A binder for this site on ribosomal-protein-alanine N-acetyltransferase, from Actinomycetes, had to suit several kinds of surface at once: a helix bearing small and aromatic side chains, strands mixing polar and acidic groups, and loops offering backbone hydrogen bonds. All structures and binding effects described here were computed, not measured.

Target sequence: MSHRHADESGDRGWPTTLSAGSVMLRAPRMRDARVWSEIRIRNQEWLEQWEPTSTSPWHARNSPAAWRTMVTAFRKAGRSGQMAPFMIVYGGRLVGQISVSNIVHGALRSCTVGYWVDSAVAGRSVVPTALAMVIDHCFSVIGLHRVEVDIRPENAASLRVVAKLGLRREGYYERFLDIGGAWRDHVAFAVTVEELKGATMLSRLPTLPIATG

Starting minibinder, 92 residues: MPKLILDMYKLGPDGTVLEKDRYTTESSSDRITREDYRKVMRAARRFIEKHREDFRKLGFDVKDVLVLAAYNFSLFGRMILGLFRFRLRSVS

Predicted structure:
């Protein structure tokens, strides 16, 4: 299951649906535009502080029209195996995104993962569950060897996610990304498939989030 | 004064560098600005347009690649797409 011969069926591990507890990951859809934009606009203070400097103001780059352009490119990248973009759904409600990017096969077999979530569900282990599922999917289905997550040292919420999963600190990137008009340091965390010793990343979580109601 | 450097590569299947290009901003301010980023994206566009047939074979038109570049530069400071590599960094 680590790798399969690519054919016209598109079975390269995306699109797919991944689920654990009340957390579900699925491909982004054109019809997510309104809900995606609403969440992004409402969460400007929560999210913009961690997101890089852009050519346009927040509300323009997080509009429904911006989504439609972005989702088209994401789906093409997903179908071609260049990315694995997912929406995070919690209790049936869209709450964020998690994406596998910079996939390199061959001798490296590596990728990077980025994510964001609605502040309304922060601290409910939604992101740790999503990240665990993505890492397991990268190893067992996409056939990668290594997953990297790069985090601002000041982003305590994101650091708690990787700590909960026990990701190894691997490096420090000085002035790595332009965020808020300045180039910001990042800590690189990584995990290789051997570090799981035959277990799943998901099994490192003591409980899974359950949405009530 | 700080400046942005965008390195752009086309690799061969064996990892050899077939083409390299570099764009460096000439900032007139003591900090990196949105206009500096726009200049970087225009340089990226020129390189992407030069190689549009390679990207089209991967299933992407120029607009797709620019959207992916903006996304991946913003999250990771780099983009890997097929045999193309892009890296964005700053120097003081």
């Amino acid at each position: 299951m680590s790798h399969r011969h690519a054919d016209e069926s598109g079975d390269r591990g995306w699109p797919t649906t991944l689920s654990a507890g009340s957390v579900m990951l699925r491909a982004p859809r054109m019809r997510d535009a309104r809900v995606w934009s609403e969440i992004r606009i409402r969460n400007q203070e929560w999210l913009e502080q961690w997101e890089p400097t852009s050519t346009s103001p927040w509300h323009a780059r997080n509009s429904p029209a911006a989504w439609r352009t972005m989702v088209t490119a994401f789906r093409k990248a997903g179908r071609s195996g260049q990315m694995a973009p997912f929406m995070i759904v919690y209790g049936g409600r869209l709450v964020g995104q998690i994406s596998v990017s910079n996939i390199v096969h061959g001798a490296l077999r590596s990728c990077t993962v980025g994510y964001w979530v609605d502040s309304a569900v922060a601290g409910r282990s939604v992101v740790p569950t999503a990240l665990a599922m993505v890492i397991d999917h990268c190893f067992s289905v996409i056939g990668l060897h290594r997953v990297e997550v790069d985090i601002r040292p000041e982003n305590a919420a994101s650091l708690r996610v990787v700590a909960k999963l026990g990701l190894r600190r691997e490096g420090y990137y000085e002035r790595f990304l332009d965020i808020g008009g300045a180039w910001r340091d990042h800590v690189a965390f990584a995990v290789t498939v051997e570090e799981l010793k035959g277990a799943t990343m998901l099994s490192r979580l003591p409980t899974l989030p359950i949405a009530t109601g | 004064m700080p400046k942005l450097i965008l390195d752009m590569y086309k690799l061969g299947p064996d990892g050899t560098v077939l083409e390299k290009d570099r764009y460096t901003t000439e900032s007139s301010s003591d900090r990196i600005t949105r206009e500096d980023y726009r200049k970087v994206m225009r340089a990226a566009r020129r390189f992407i347009e030069k190689h549009r047939e390679d990207f089209r074979k991967l299933g992407f038109d120029v607009k797709d690649v620019l959207v992916l570049a903006a996304y991946n530069f913003s999250l990771f400071g780099r983009m890997i797409l097929g045999l193309f590599r892009f890296r964005l960094r700053s120097v003081s």

Each mutant was made from, and compared with, the baseline, meaning the best design up to that point.

The first mutant changed isoleucine 32 to asparagine, in a binder loop that grazed the target's Asp178 and Trp183. With asparagine in place, the target was predicted to be engaged about as well as by the baseline, which was kept. Asn32 brushed the same residues plus the target's Thr53 and Gly181, and the binder's Arg31 gained a hydrogen bond to the backbone of target Gly180. Such a peripheral position apparently had little need for a hydrophobic side chain.

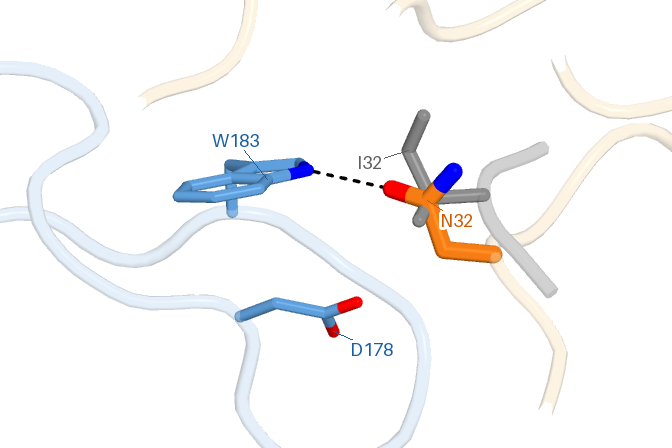
Isoleucine 32 to asparagine near target Asp178 and Trp183, with the old side chain gray, the new one orange and target residues blue. Only one of the repeated predictions is pictured each time, with dashes for its possible hydrogen bonds; the text goes by what most predictions agree on, which may be fewer bonds.

Next came glycine 77 to isoleucine, at a loop residue in faint contact with the target's Leu177. The models suggested that this might render the binder far less potent, and it was discarded. No reliable bound arrangement emerged. Glycine permits backbone angles that a branched residue resists, so the loop may have needed that freedom or simply lacked room.

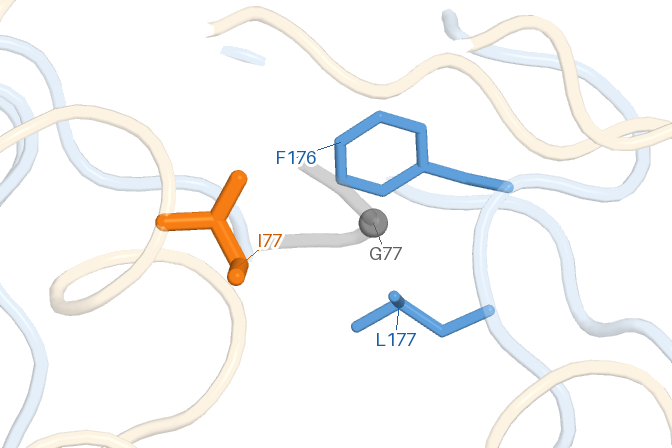
Glycine 77 to isoleucine, laid onto the earlier design's pose beside target Phe176 and Leu177.

Leucine 58 to phenylalanine was paired with leucine 68 to valine. Leu58, in the binder's first helix, skimmed the target's Ser80, while Leu68, in the second, rested against target Ala73, Phe74 and Ala77. The predicted affinity was severely compromised, and the pair was dropped. The mutant could not be placed with confidence. Valine's shorter reach may have loosened the hydrophobic fit between helices, but the bulkier Phe58 could also have been responsible.

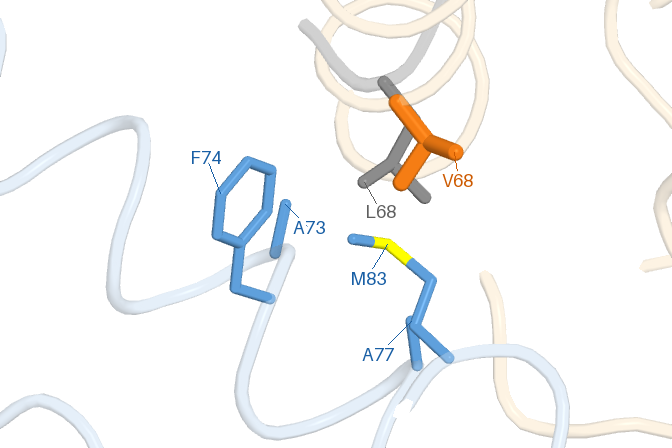
Leucine 68 to valine, with target Ala73, Phe74, Ala77 and Met83.

Isoleucine 80 to tyrosine altered a strand residue that made a backbone hydrogen bond to the target's Asn102 and lay against both it and Val104. The computed consequence was preserved binding, so the baseline stood. Tyr80 kept these contacts. A backbone bond does not require a particular side chain, which probably helped the position accept a ring.

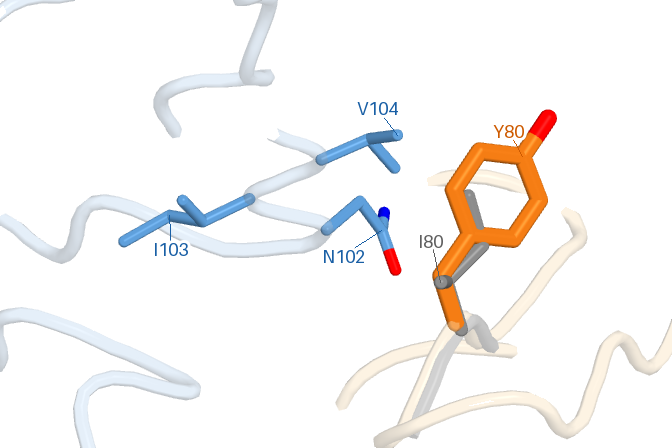
Isoleucine 80 to tyrosine, with target Asn102, Ile103 and Val104.

The same position was then changed from isoleucine 80 to valine, together with arginine 87 to glutamate, at a strand residue with no persistent target contact. The thing to know about this pair was that it strengthened the modelled interaction, and it became the baseline. Val80 retained the contacts with target Asn102 and Val104, and Glu87 formed no lasting ones. The contacts did not explain the gain, and neither substitution could be credited alone.

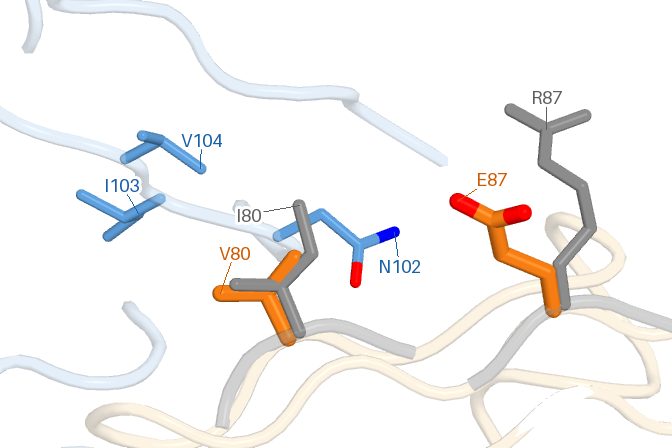
Isoleucine 80 to valine and arginine 87 to glutamate, with target Asn102, Ile103 and Val104.

Phenylalanine 60 to tyrosine added a hydroxyl to a loop residue nestled against the target's Lys76, Ala77 and Gln82. With tyrosine in place, predicted engagement was far worse than the baseline's, and the mutant was set aside. Tyr60 hydrogen-bonded to target Ser80 but lost contact with Gln82. The hydroxyl may have displaced a closely fitted ring, at a cost the new bond could not repay.

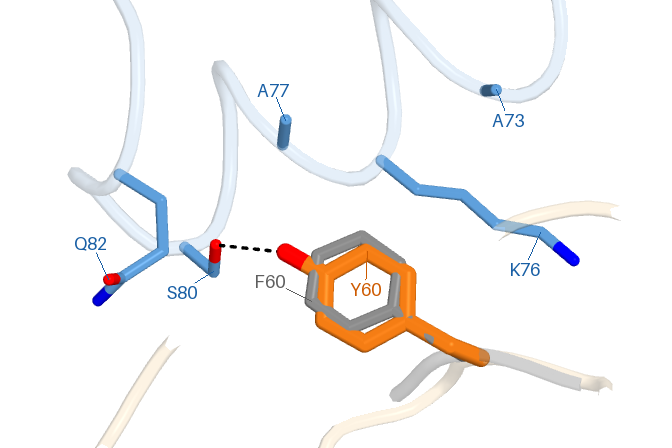
Phenylalanine 60 to tyrosine, with target Lys76, Ala77, Ser80 and Gln82.

Phenylalanine 60 to tryptophan, at that same contact, came with arginine 89 to glutamine, in a strand position that held no steady contact with the target. In the models, these appeared to leave the binder much less potent, and neither was kept. The bound geometry was uncertain. A tight space at position 60 would account for both tyrosine and tryptophan, although Gln89 was not tested separately.

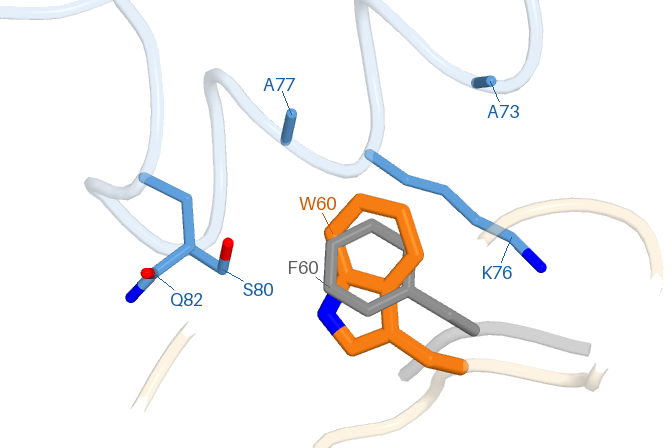
Phenylalanine 60 to tryptophan, with target Lys76, Ala77, Ser80 and Gln82.

Leucine 75 to glycine removed a side chain in the second helix that lightly touched the target's Pro52 and Leu177. The expected affinity was essentially unaltered, and leucine stayed. Gly75 remained marginally near both residues, though some contacts elsewhere disappeared, including a hydrogen bond from binder Asn72 to target Ser101. Leucine seemed to have contributed little here.

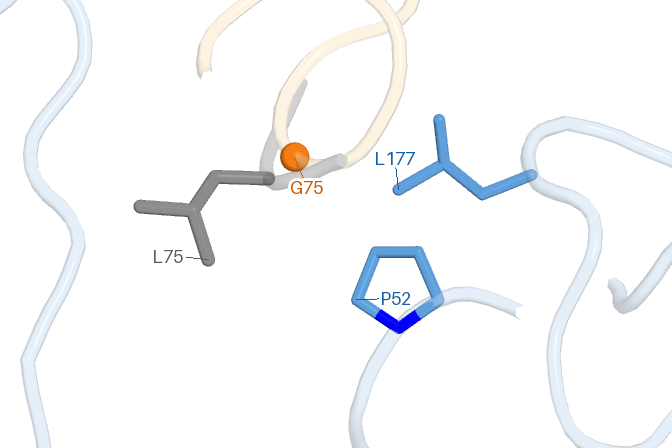
Leucine 75 to glycine, with target Pro52 and Leu177.

Phenylalanine 60 to lysine was combined with arginine 78 to histidine. These replaced the ring beside the target's Lys76, Ala77 and Gln82, and a strand residue salt-bridged to target Glu148. The predicted consequence was greatly weakened binding, and both were rejected. No trustworthy complex was obtained. Lysine would bring a positive charge near target Lys76, while histidine is short and mostly neutral, so either could have done the damage.

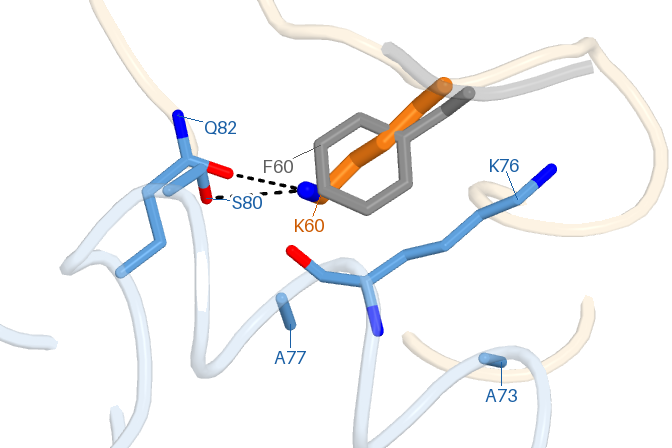
Phenylalanine 60 to lysine, with target Lys76, Ala77, Ser80 and Gln82.

Serine 90 to methionine concerned a residue in the binder's final strand that touched and hydrogen-bonded to the target's Trp183. Notably, it strengthened the predicted interaction, and it joined the baseline. Met90 gave up the hydrogen bond but stayed against the indole, and the binder's Leu75 settled onto target Pro52. A flexible, nonpolar side chain probably covered the aromatic face better than serine had.

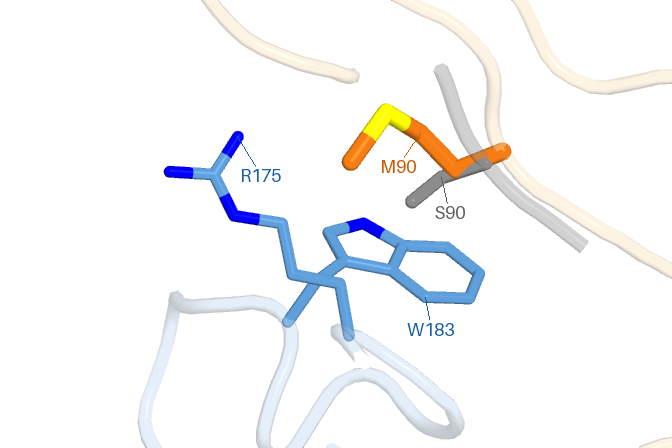
Serine 90 to methionine, with target Arg175 and Trp183.

Leucine 75 to tryptophan enlarged the residue now resting on the target's Pro52. With tryptophan in place, the modelled target was engaged better than by the baseline, and the substitution was carried forward. Trp75 lay against both Glu51 and Pro52 of the target, and binder Val67 gained contact with target Thr69. Aromatic rings stack well on proline, and the broad indole plausibly covered surface that neither leucine nor glycine could.

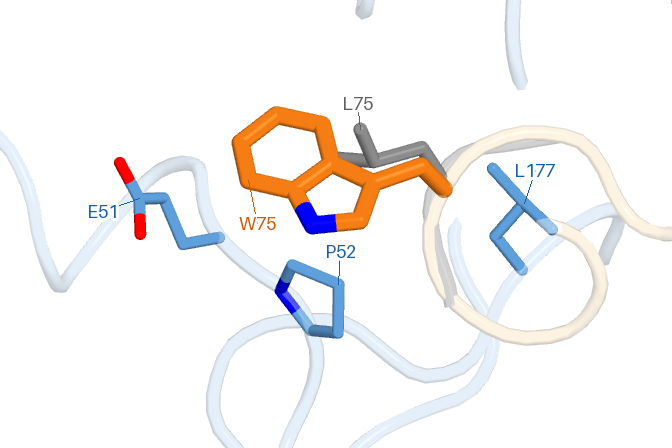
Leucine 75 to tryptophan, with target Glu51, Pro52 and Leu177.

Leucine 4 to phenylalanine, at a strand residue touching the target's Trp183, accompanied tryptophan 75 to arginine, at the contact with target Glu51 and Pro52. The calculations indicated that these might render the binder less potent, so the baseline was retained. Phe4 still met Trp183, and Arg75 stayed on Pro52 while forming a salt bridge to Glu51. Binder Tyr37, however, lost its hydrogen bond to target Asp178. The charge pair may have been a poor exchange for the indole, but Phe4 could have shared the blame.

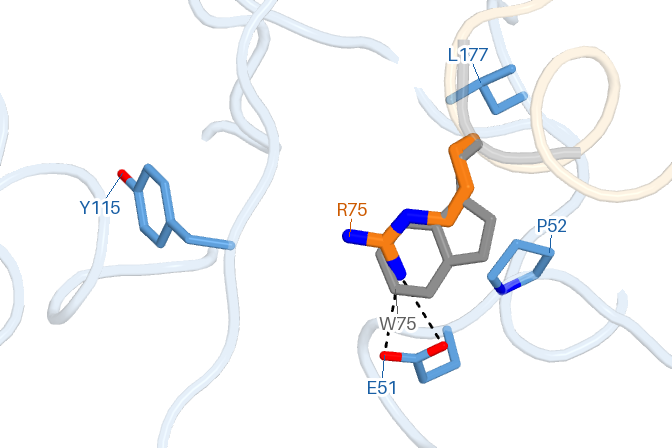
Tryptophan 75 to arginine, with target Glu51, Pro52, Tyr115 and Leu177.

Glycine 82 to glutamine added a side chain to a binder loop residue that made a backbone hydrogen bond with the target's Gln82. Computed affinity was heavily compromised, and glycine was kept. The hydrogen bond survived, so the contacts left the loss unexplained. Strain in the loop backbone was one possibility.

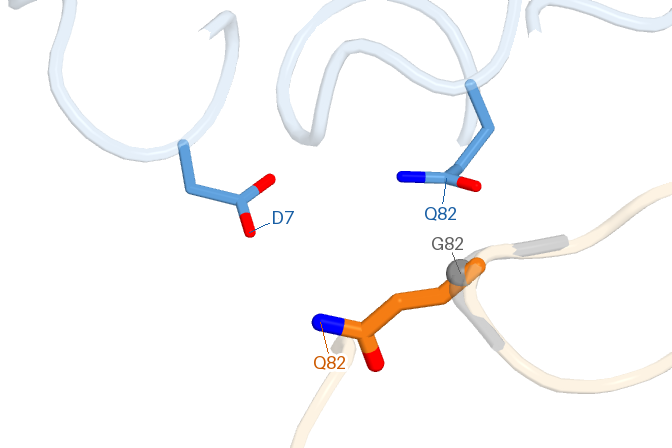
Glycine 82 to glutamine, with target Asp7 and Gln82.

Arginine 78 to lysine kept the charge of the residue salt-bridged to the target's Glu148. The modelled consequence was preserved binding, and the baseline did not change. Lys78 lost the bridge and leaned on target Asn102 instead. That particular ion pair seemed dispensable, though a positive charge might still have suited the acidic surroundings.

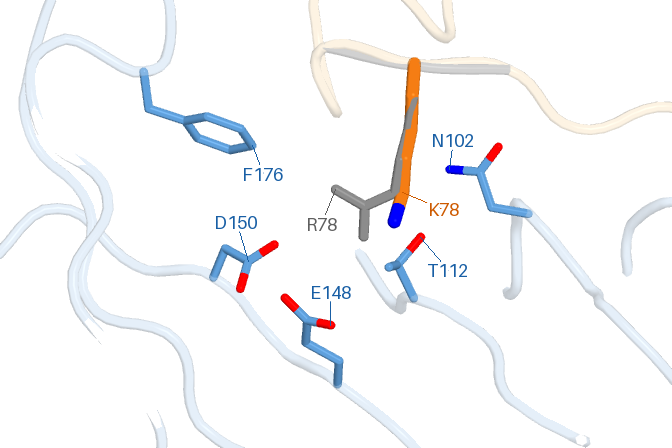
Arginine 78 to lysine, with target Asn102, Glu148 and Asp150.

Methionine 90 to lysine replaced a side chain that by now touched both Arg175 and Trp183 of the target. The point to note was that it weakened the predicted interaction, and it was not adopted. Lys90 kept Trp183 but lost Arg175. Repulsion between the positive charges was a likely reason, consistent with neutral methionine faring best here.

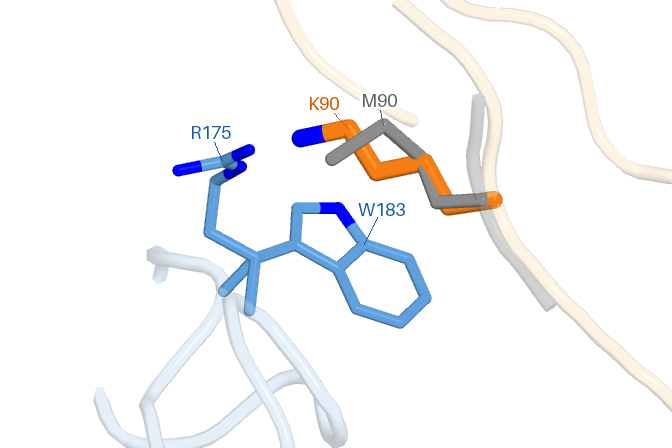
Methionine 90 to lysine, with target Arg175 and Trp183.

The best design overall carried Trp75, Val80, Glu87 and Met90. Its predicted binding was far better than that of the starting design, and its interface was modelled with confidence.

Final sequence: MPKLILDMYKLGPDGTVLEKDRYTTESSSDRITREDYRKVMRAARRFIEKHREDFRKLGFDVKDVLVLAAYNFSWFGRMVLGLFRFELRMVS

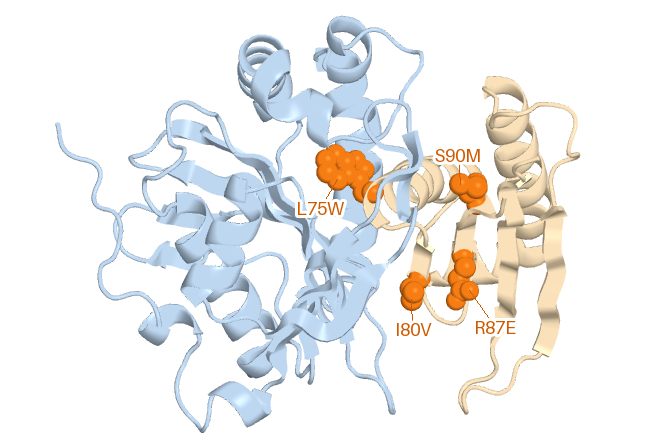
The final complex, with the target pale blue, the binder pale orange and side chains that differ from the start as orange spheres.

For this target, the predictions favored a broad aromatic at binder position 75, over target Glu51 and Pro52, and a flexible, uncharged side chain at 90, against target Arg175 and Trp183. The target's helix was best met by Phe60, supported by the binder's nonpolar Val67, Leu68 and Tyr71 and by a salt bridge from Asp64 to target Lys76, though these supporting residues were not tested individually. Binder position 80 made its backbone bond to target Asn102 with branched or aromatic side chains, 78 accepted either arginine or lysine, and 32 tolerated a polar residue. The predictions argued against replacing binder Gly77 or Gly82 with bulkier residues, putting lysine at 90, or altering Phe60, where even an added hydroxyl was costly. New hydrogen bonds and salt bridges did not in themselves signal better predicted binding.